Interviewer: The target is a DUF4402 domain-containing protein from Oxalobacteraceae, and the binder is a nanobody.

Target sequence: MIKALLTLALGASTAAAAAAPSPLQHIRIDAGGVDVELIDVPPDTPPELSYRAQGTCQPEVEITTVGEVLQARHLKSCHGKGDHEGTVFTLRLSAQSSFSLELGAGGVRISGGMAQYKRIDLAVKVGGIHNHRRDLALERRRPFLVGAAASLQRDTGEQAMQVALTYGGISLY

Starting binder: QLQLVESGGGLVQAGGSMRLSCAASRNIVSDEVGWHRQAPGKQRELVAKIFAGSTEYADSVKGRFTISRDNTKNTVYLQMNSLKVEDTAVYYCAANDAVDDKLYWGQGTQVTVSS

Folding the sequences together gives this model.
């Protein structure tokens, strides 16, 4: 009884207080919508990437790891098959892990806990960035003619988030 | 402060190949990174640049040079094939930090193509 209580208290306390920097998770997706879900799990939890068809056209996507980069590449794209056709990815990551995400075209939606991010860097070469969170003070820049960049750098947290998108939008919820 | 360190330059015969590396002091996924070159007596010119899988090349190097990125090593490469004497220059790595909108430069690496 006493050992079980001590184990539960220590486990809960240490999991909630994890602040050490984690290895950077690298994700590259060629195209599509990407829903990034930051979940409260240990930082060494592997990223999970899945996809579904949007609409009736069925894309074929190869998801592989090349070196340390988790990649998604279309073998068959539904681009141009209609306004509601495409691929929607779900990327589940620990909210206590650092990551970089590269996307060619589409949109990125990021939700979940962000309290552990000391640094957030978002850049879109053509398109916009929309911050719907009241707990993040992003500093906006315009490094590209028709694009956007936004950043946060603060003293709390130890993790970094970097998202780069050539065409489309990045939204934080 | 972003720091960039180039390597891989040297002497090569015309028709040969060479690969340049640019190691960054931090992750550069959100940055536009490029290679520029400056021949003696000439202005510095863009050779190639990369951002999120999008690449651009100067017309003089299209088909011969390839820019690539390895994000796990914070490194950008320039593979130079079918080298010509007119490719002789100091090659500089540059990154446009999307957050502060500043252009950061490496110290340069000499590439000399002999006939």

Where is the site?

Designer: Mostly on strands, including target residues E102, D121, A123 and A164, with loops contributing K125, F144 and T166. Numbering is sequential along each chain. Every structure and binding outcome here is computed, not measured.

Interviewer: Binder R26, in CDR1, lies near the target's similarly charged R119. Would R26→F likely compromise the hold?

Designer: Yes, it is predicted to weaken. No reliable pose emerges, so the contacts cannot explain why removing an apparent repulsion hurts.

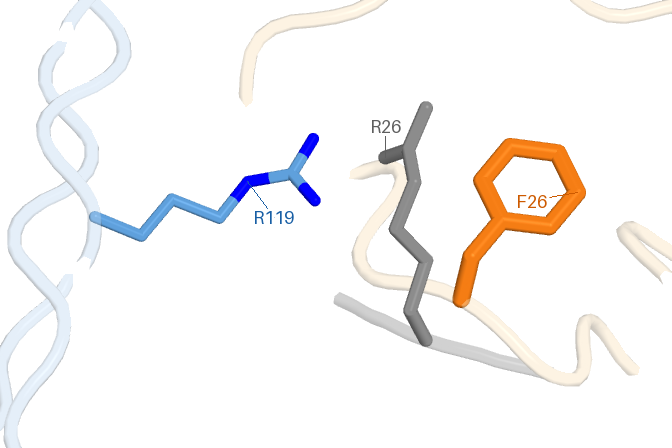
R26→F overlaid on the parent's pose near target R119, with the old side chain gray, the new orange and target residues blue. Throughout, dashed lines are the polar contacts of just the one model drawn; the discussion ignores those that don't recur across predictions.

Interviewer: G53, in CDR2, has no steady target contact. Does G53→S strengthen binding?

Designer: Yes, predicted binding strengthens greatly. Serine hydrogen-bonds to target T166 through both backbone and side chain, probably anchoring a loop that glycine leaves flexible. This candidate becomes the parent sequence, the baseline for further mutation.

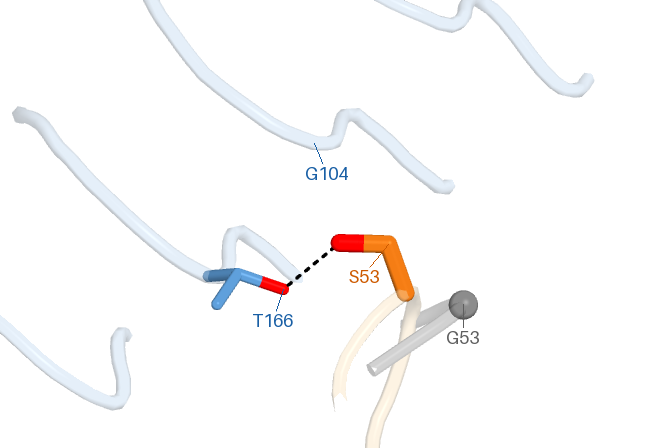
G53→S beside target G104 and T166.

Interviewer: E32, in CDR1, forms a salt bridge with target K125 and rests against F144. Could E32→Y give a tighter hold?

Designer: No, the modelled hold is looser. Tyrosine still meets target F144, but the salt bridge disappears, which is the likely cost. Binder A52 also leaves target A164, and S53 loses its backbone bond to target T166.

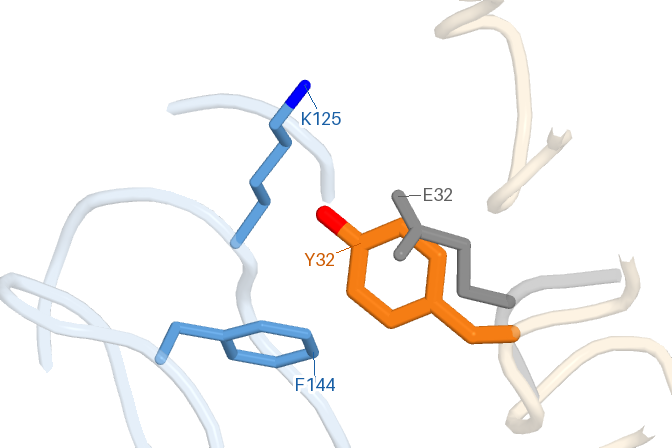
E32→Y beside target K125 and F144.

Interviewer: S30, in CDR1, grazes target D121, A123 and A164. What happens to binding with S30→D?

Designer: It is predicted to fall sharply, with no dependable pose. Placing a negative charge beside target D121 plausibly causes repulsion.

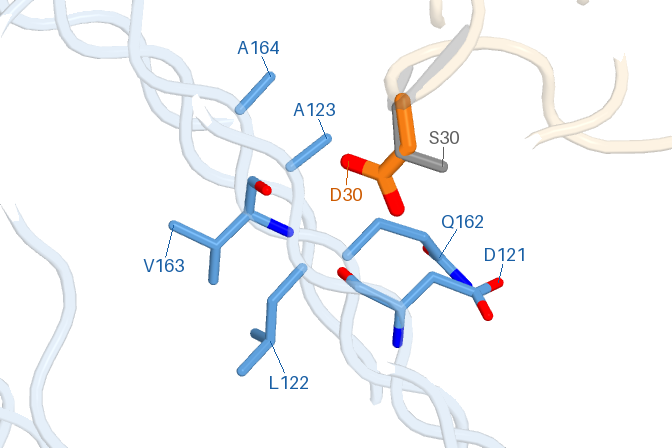
S30→D overlaid on the parent's pose near target D121, A123 and A164.

Interviewer: Binder S53 has its two hydrogen bonds to target T166. Can S53→R be regarded as beneficial?

Designer: No, it is predicted to be highly detrimental. The binder's placement becomes uncertain, though a long, charged side chain may simply be hard to accommodate here.

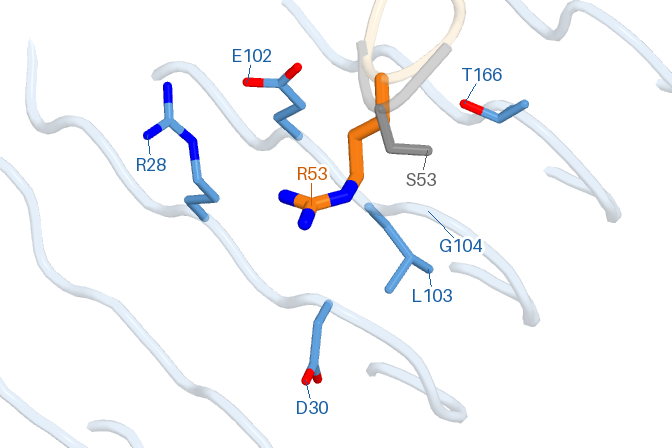
S53→R near target R28, E102 and T166.

Interviewer: F51, in CDR2, nestles against target A123, K125, F144 and A164. Would F51→L likely compromise the hold?

Designer: Yes, severely in the prediction, which yields no trustworthy pose. Leucine is still hydrophobic, but probably cannot cover this patch as a broad, flat ring does.

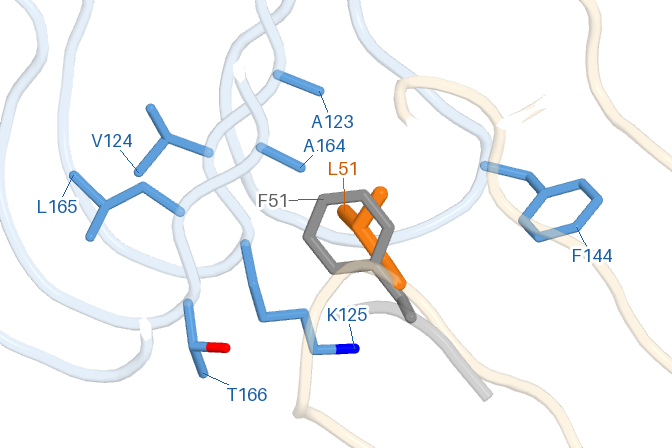
F51→L among target A123, K125, F144 and A164.

Interviewer: N96, in CDR3, only brushes target P143. Does N96→S strengthen binding?

Designer: No, computed binding gets weaker. Serine makes no lasting contact with the target, although losing so faint a touch hardly explains the decline.

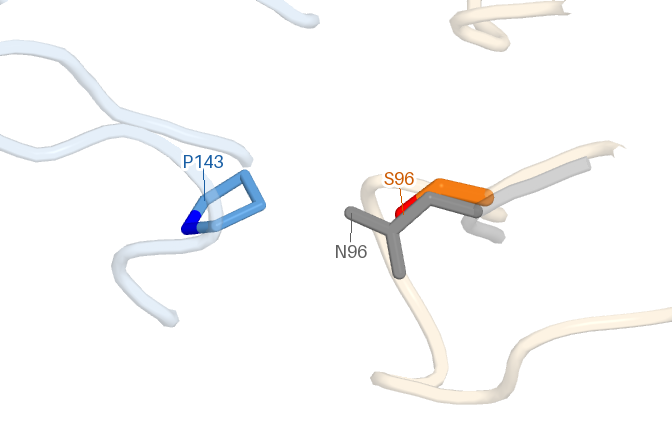
N96→S near target P143.

Interviewer: Back to binder S53 and its bonds to target T166. Could S53→H give a tighter hold?

Designer: No, the expected hold stays similar. Histidine keeps the backbone bond, lies against target R28, E102, L103 and G104, and hydrogen-bonds to that glycine's backbone. These gains may offset the lost serine side-chain bond. The parent sequence keeps serine.

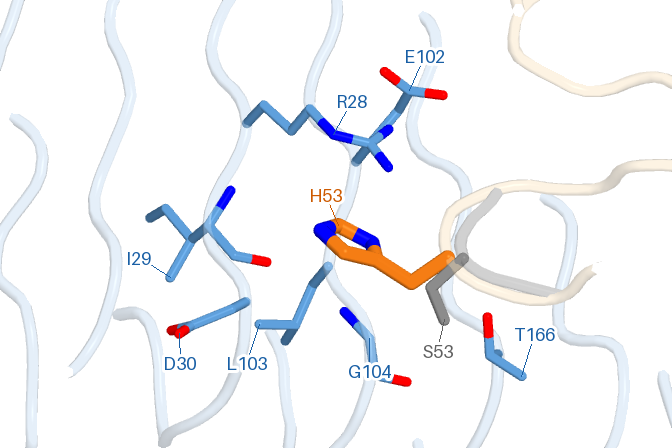
S53→H among target R28, E102, L103, G104 and T166.

Interviewer: Binder E32 pairs with target K125 and touches F144. What happens with E32→V?

Designer: Predicted binding drops steeply. Like tyrosine, valine retains contact with target F144 but gives up the salt bridge, along with binder A52's packing and S53's backbone bond. Nonpolar contact apparently cannot replace the charge pair.

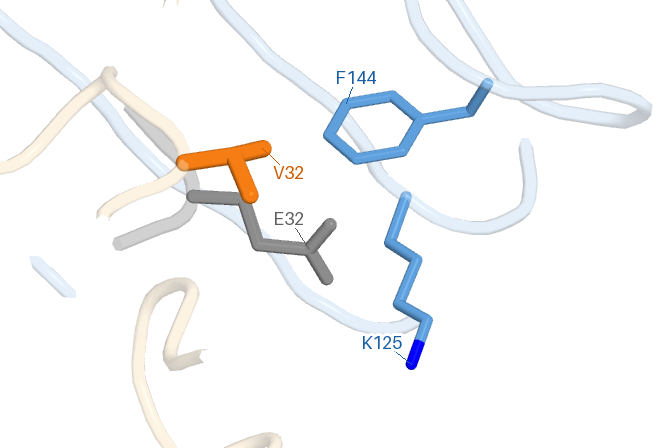
E32→V beside target K125 and F144.

Interviewer: S54, in CDR2, hydrogen-bonds to target K125. Can S54→W be considered beneficial?

Designer: No, it is computed to be very harmful, and no convincing pose remains. Tryptophan removes the hydroxyl and may be too bulky beside that lysine.

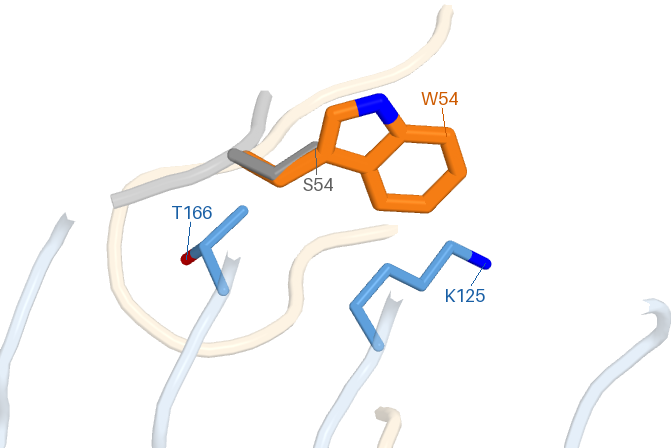
S54→W near target K125 and T166.

Interviewer: A98, in CDR3, just reaches target R141. Would A98→V likely compromise the hold?

Designer: Unlikely; the hold is predicted to tighten. Valine presses against target D121, and binder S30 gains a hydrogen bond to that residue's backbone. The larger side chain may fill spare room and help seat CDR1. This mutation joins the parent sequence.

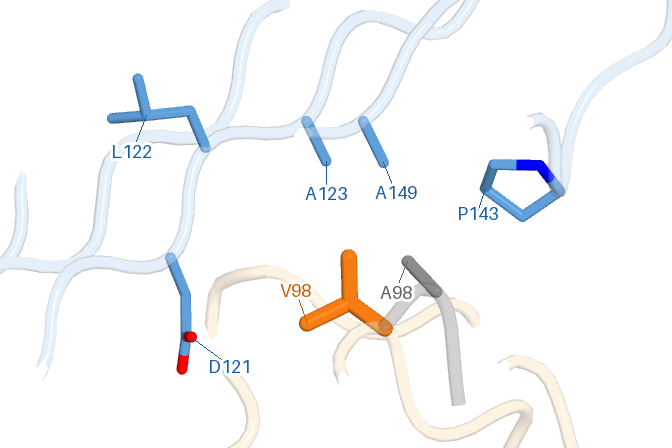
A98→V near target D121, P143 and A149.

Interviewer: Binder S30 now touches target D121 and hydrogen-bonds to the backbones of target D121 and V163. Does S30→V strengthen binding?

Designer: Yes, modelled binding strengthens. Valine fits against target D121, A123 and Q162, although binder V98 loses its D121 contact. Uncharged packing seems worth more here than serine's hydrogen bonds. This candidate becomes the parent sequence.

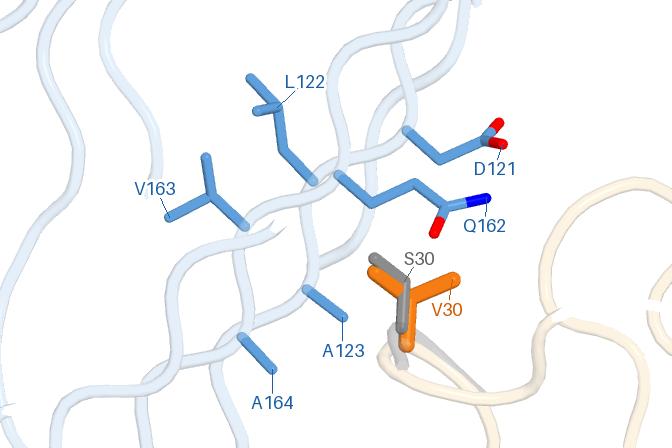
S30→V among target D121, A123 and Q162.

Interviewer: A52, in CDR2, lightly touches target E102, L103, A164 and T166. Could A52→Y give a tighter hold?

Designer: No, a much looser one is predicted. Tyrosine contacts target R28, E102, L103 and G104 and hydrogen-bonds to the backbone of target I29, while binder V29 reaches E102. Yet S53 loses its backbone bond to target T166, suggesting that the ring gains its contacts by displacing the loop.

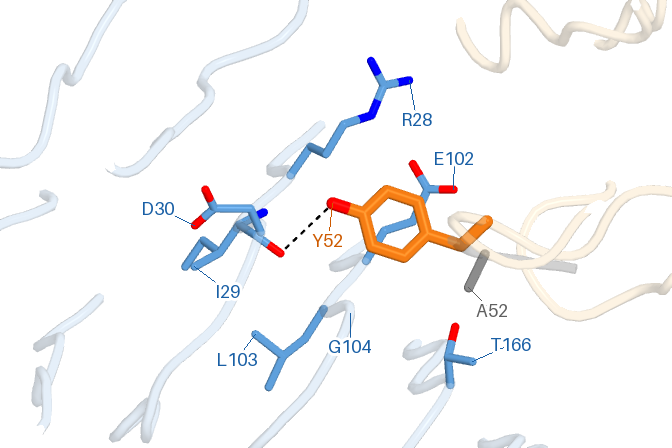
A52→Y near target R28, I29, E102 and T166.

Interviewer: Binder E32 still meets target K125 and F144. What happens with E32→Y in the updated parent sequence?

Designer: Computed binding goes down, this time sharply. Contact with target F144 survives and the salt bridge goes. With no other contact lost, the missing charge pair is the likeliest cause.

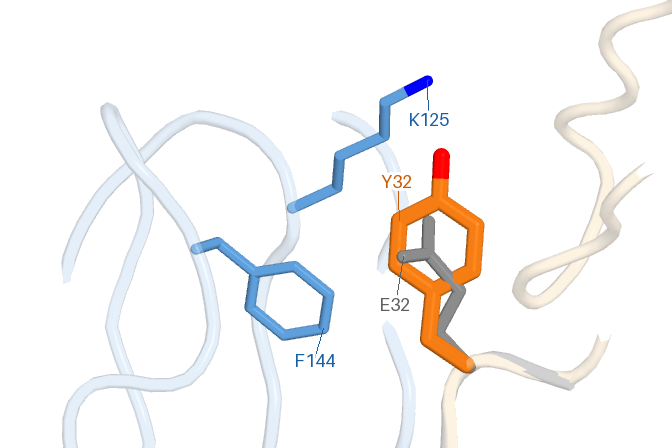
E32→Y with target K125 and F144.

Interviewer: Binder F51 sits against target A123, K125, F144 and A164. Can F51→Y be regarded as beneficial?

Designer: No, it is predicted to be detrimental. Tyrosine keeps those contacts, adds target L165, and hydrogen-bonds to the backbones of A123 and L165. However, binder S53 loses both bonds to target T166, and S54 stops packing against target K125. Accommodating the hydroxyl probably shifts CDR2.

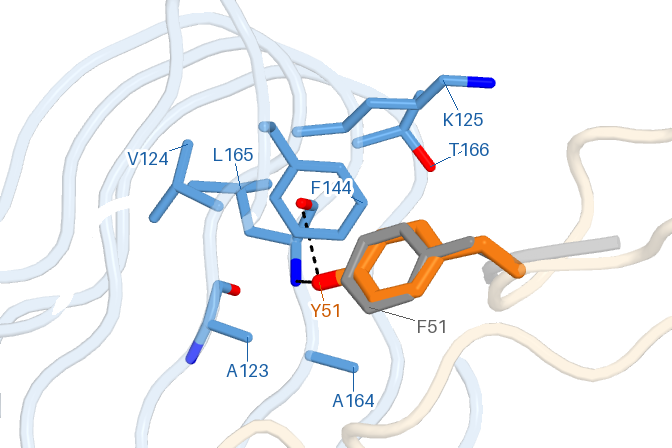
F51→Y among target A123, K125, F144 and L165.

Interviewer: V99, in CDR3, makes a backbone hydrogen bond to target R141. Would V99→A likely compromise the hold?

Designer: Unlikely; the predicted hold is about the same. Alanine preserves the bond, presumably because it needs only the main chain. The parent sequence keeps valine.

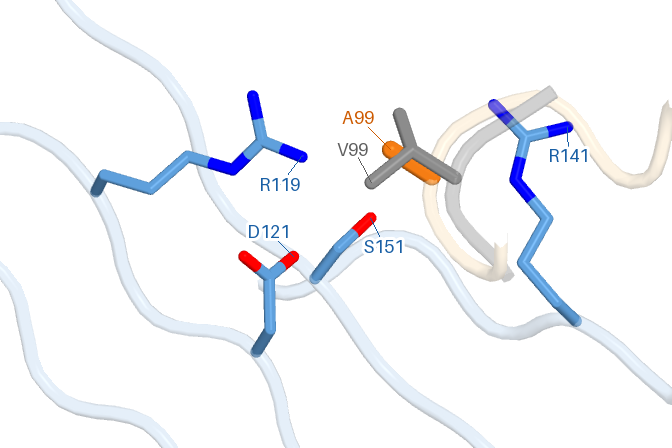
V99→A near target D121, R141 and S151.

Interviewer: Consider binder F51 again, against target A123, K125, F144 and A164. Does F51→K strengthen binding?

Designer: No, modelled binding gets far weaker. The binder adopts a different pose, with the lysine only skimming target Q162. A positive charge probably suits neither the nonpolar patch nor the neighbouring target K125.

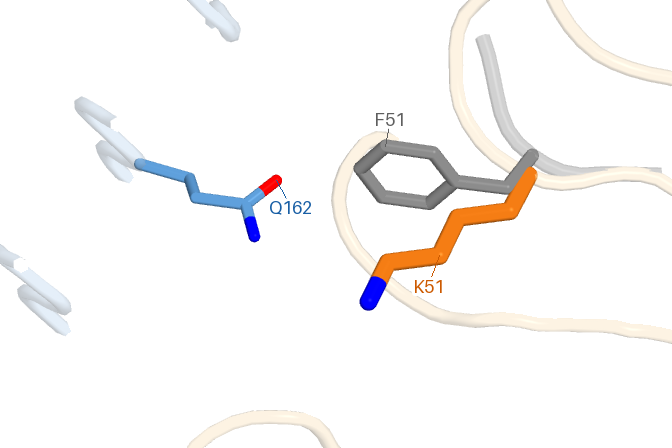
F51→K near target Q162, with the old binder overlaid on the new pose.

Interviewer: Which candidate is best overall?

Designer: The one carrying G53→S, A98→V and S30→V. It is predicted to bind far better than the start, with a confidently modelled interface.

Its sequence: QLQLVESGGGLVQAGGSMRLSCAASRNIVVDEVGWHRQAPGKQRELVAKIFASSTEYADSVKGRFTISRDNTKNTVYLQMNSLKVEDTAVYYCAANDVVDDKLYWGQGTQVTVSS

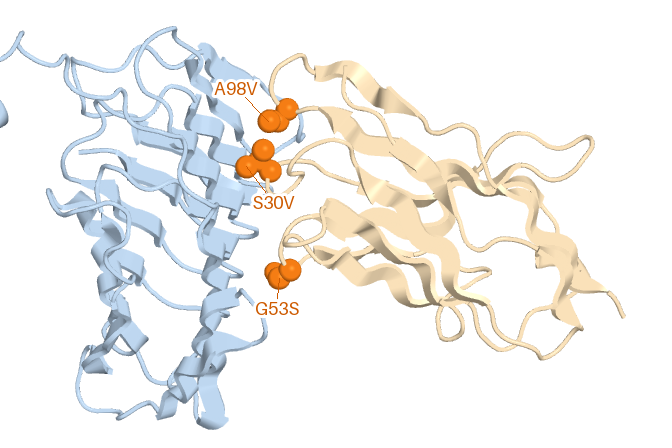
The final complex, with the target pale blue, the binder pale orange and side chains that differ from the start as orange spheres.

Interviewer: What does this target want from a binder?

Designer: The predictions favor phenylalanine at binder position 51, over target A123, F144 and A164, and glutamate at 32 to pair with target K125. That lysine also engages binder E56 and the small, polar S54. Position 53 does best with serine or histidine, both of which keep a backbone bond to target T166.

Valine is favored at 30 and at 98, which in the final complex lies against target P143 and A149. Position 99 accepts valine or alanine. Binder R26 and N96 outperform their replacements for unclear reasons, while framework R69 and N71 bond to target E102 but remain untested.

The predictions disfavor a negative charge at 30, loss of the charge at 32, leucine, lysine or tyrosine at 51, arginine at 53, and large rings at 52 or 54. Extra contacts appear not to pay when they cost CDR2 its backbone bond to target T166.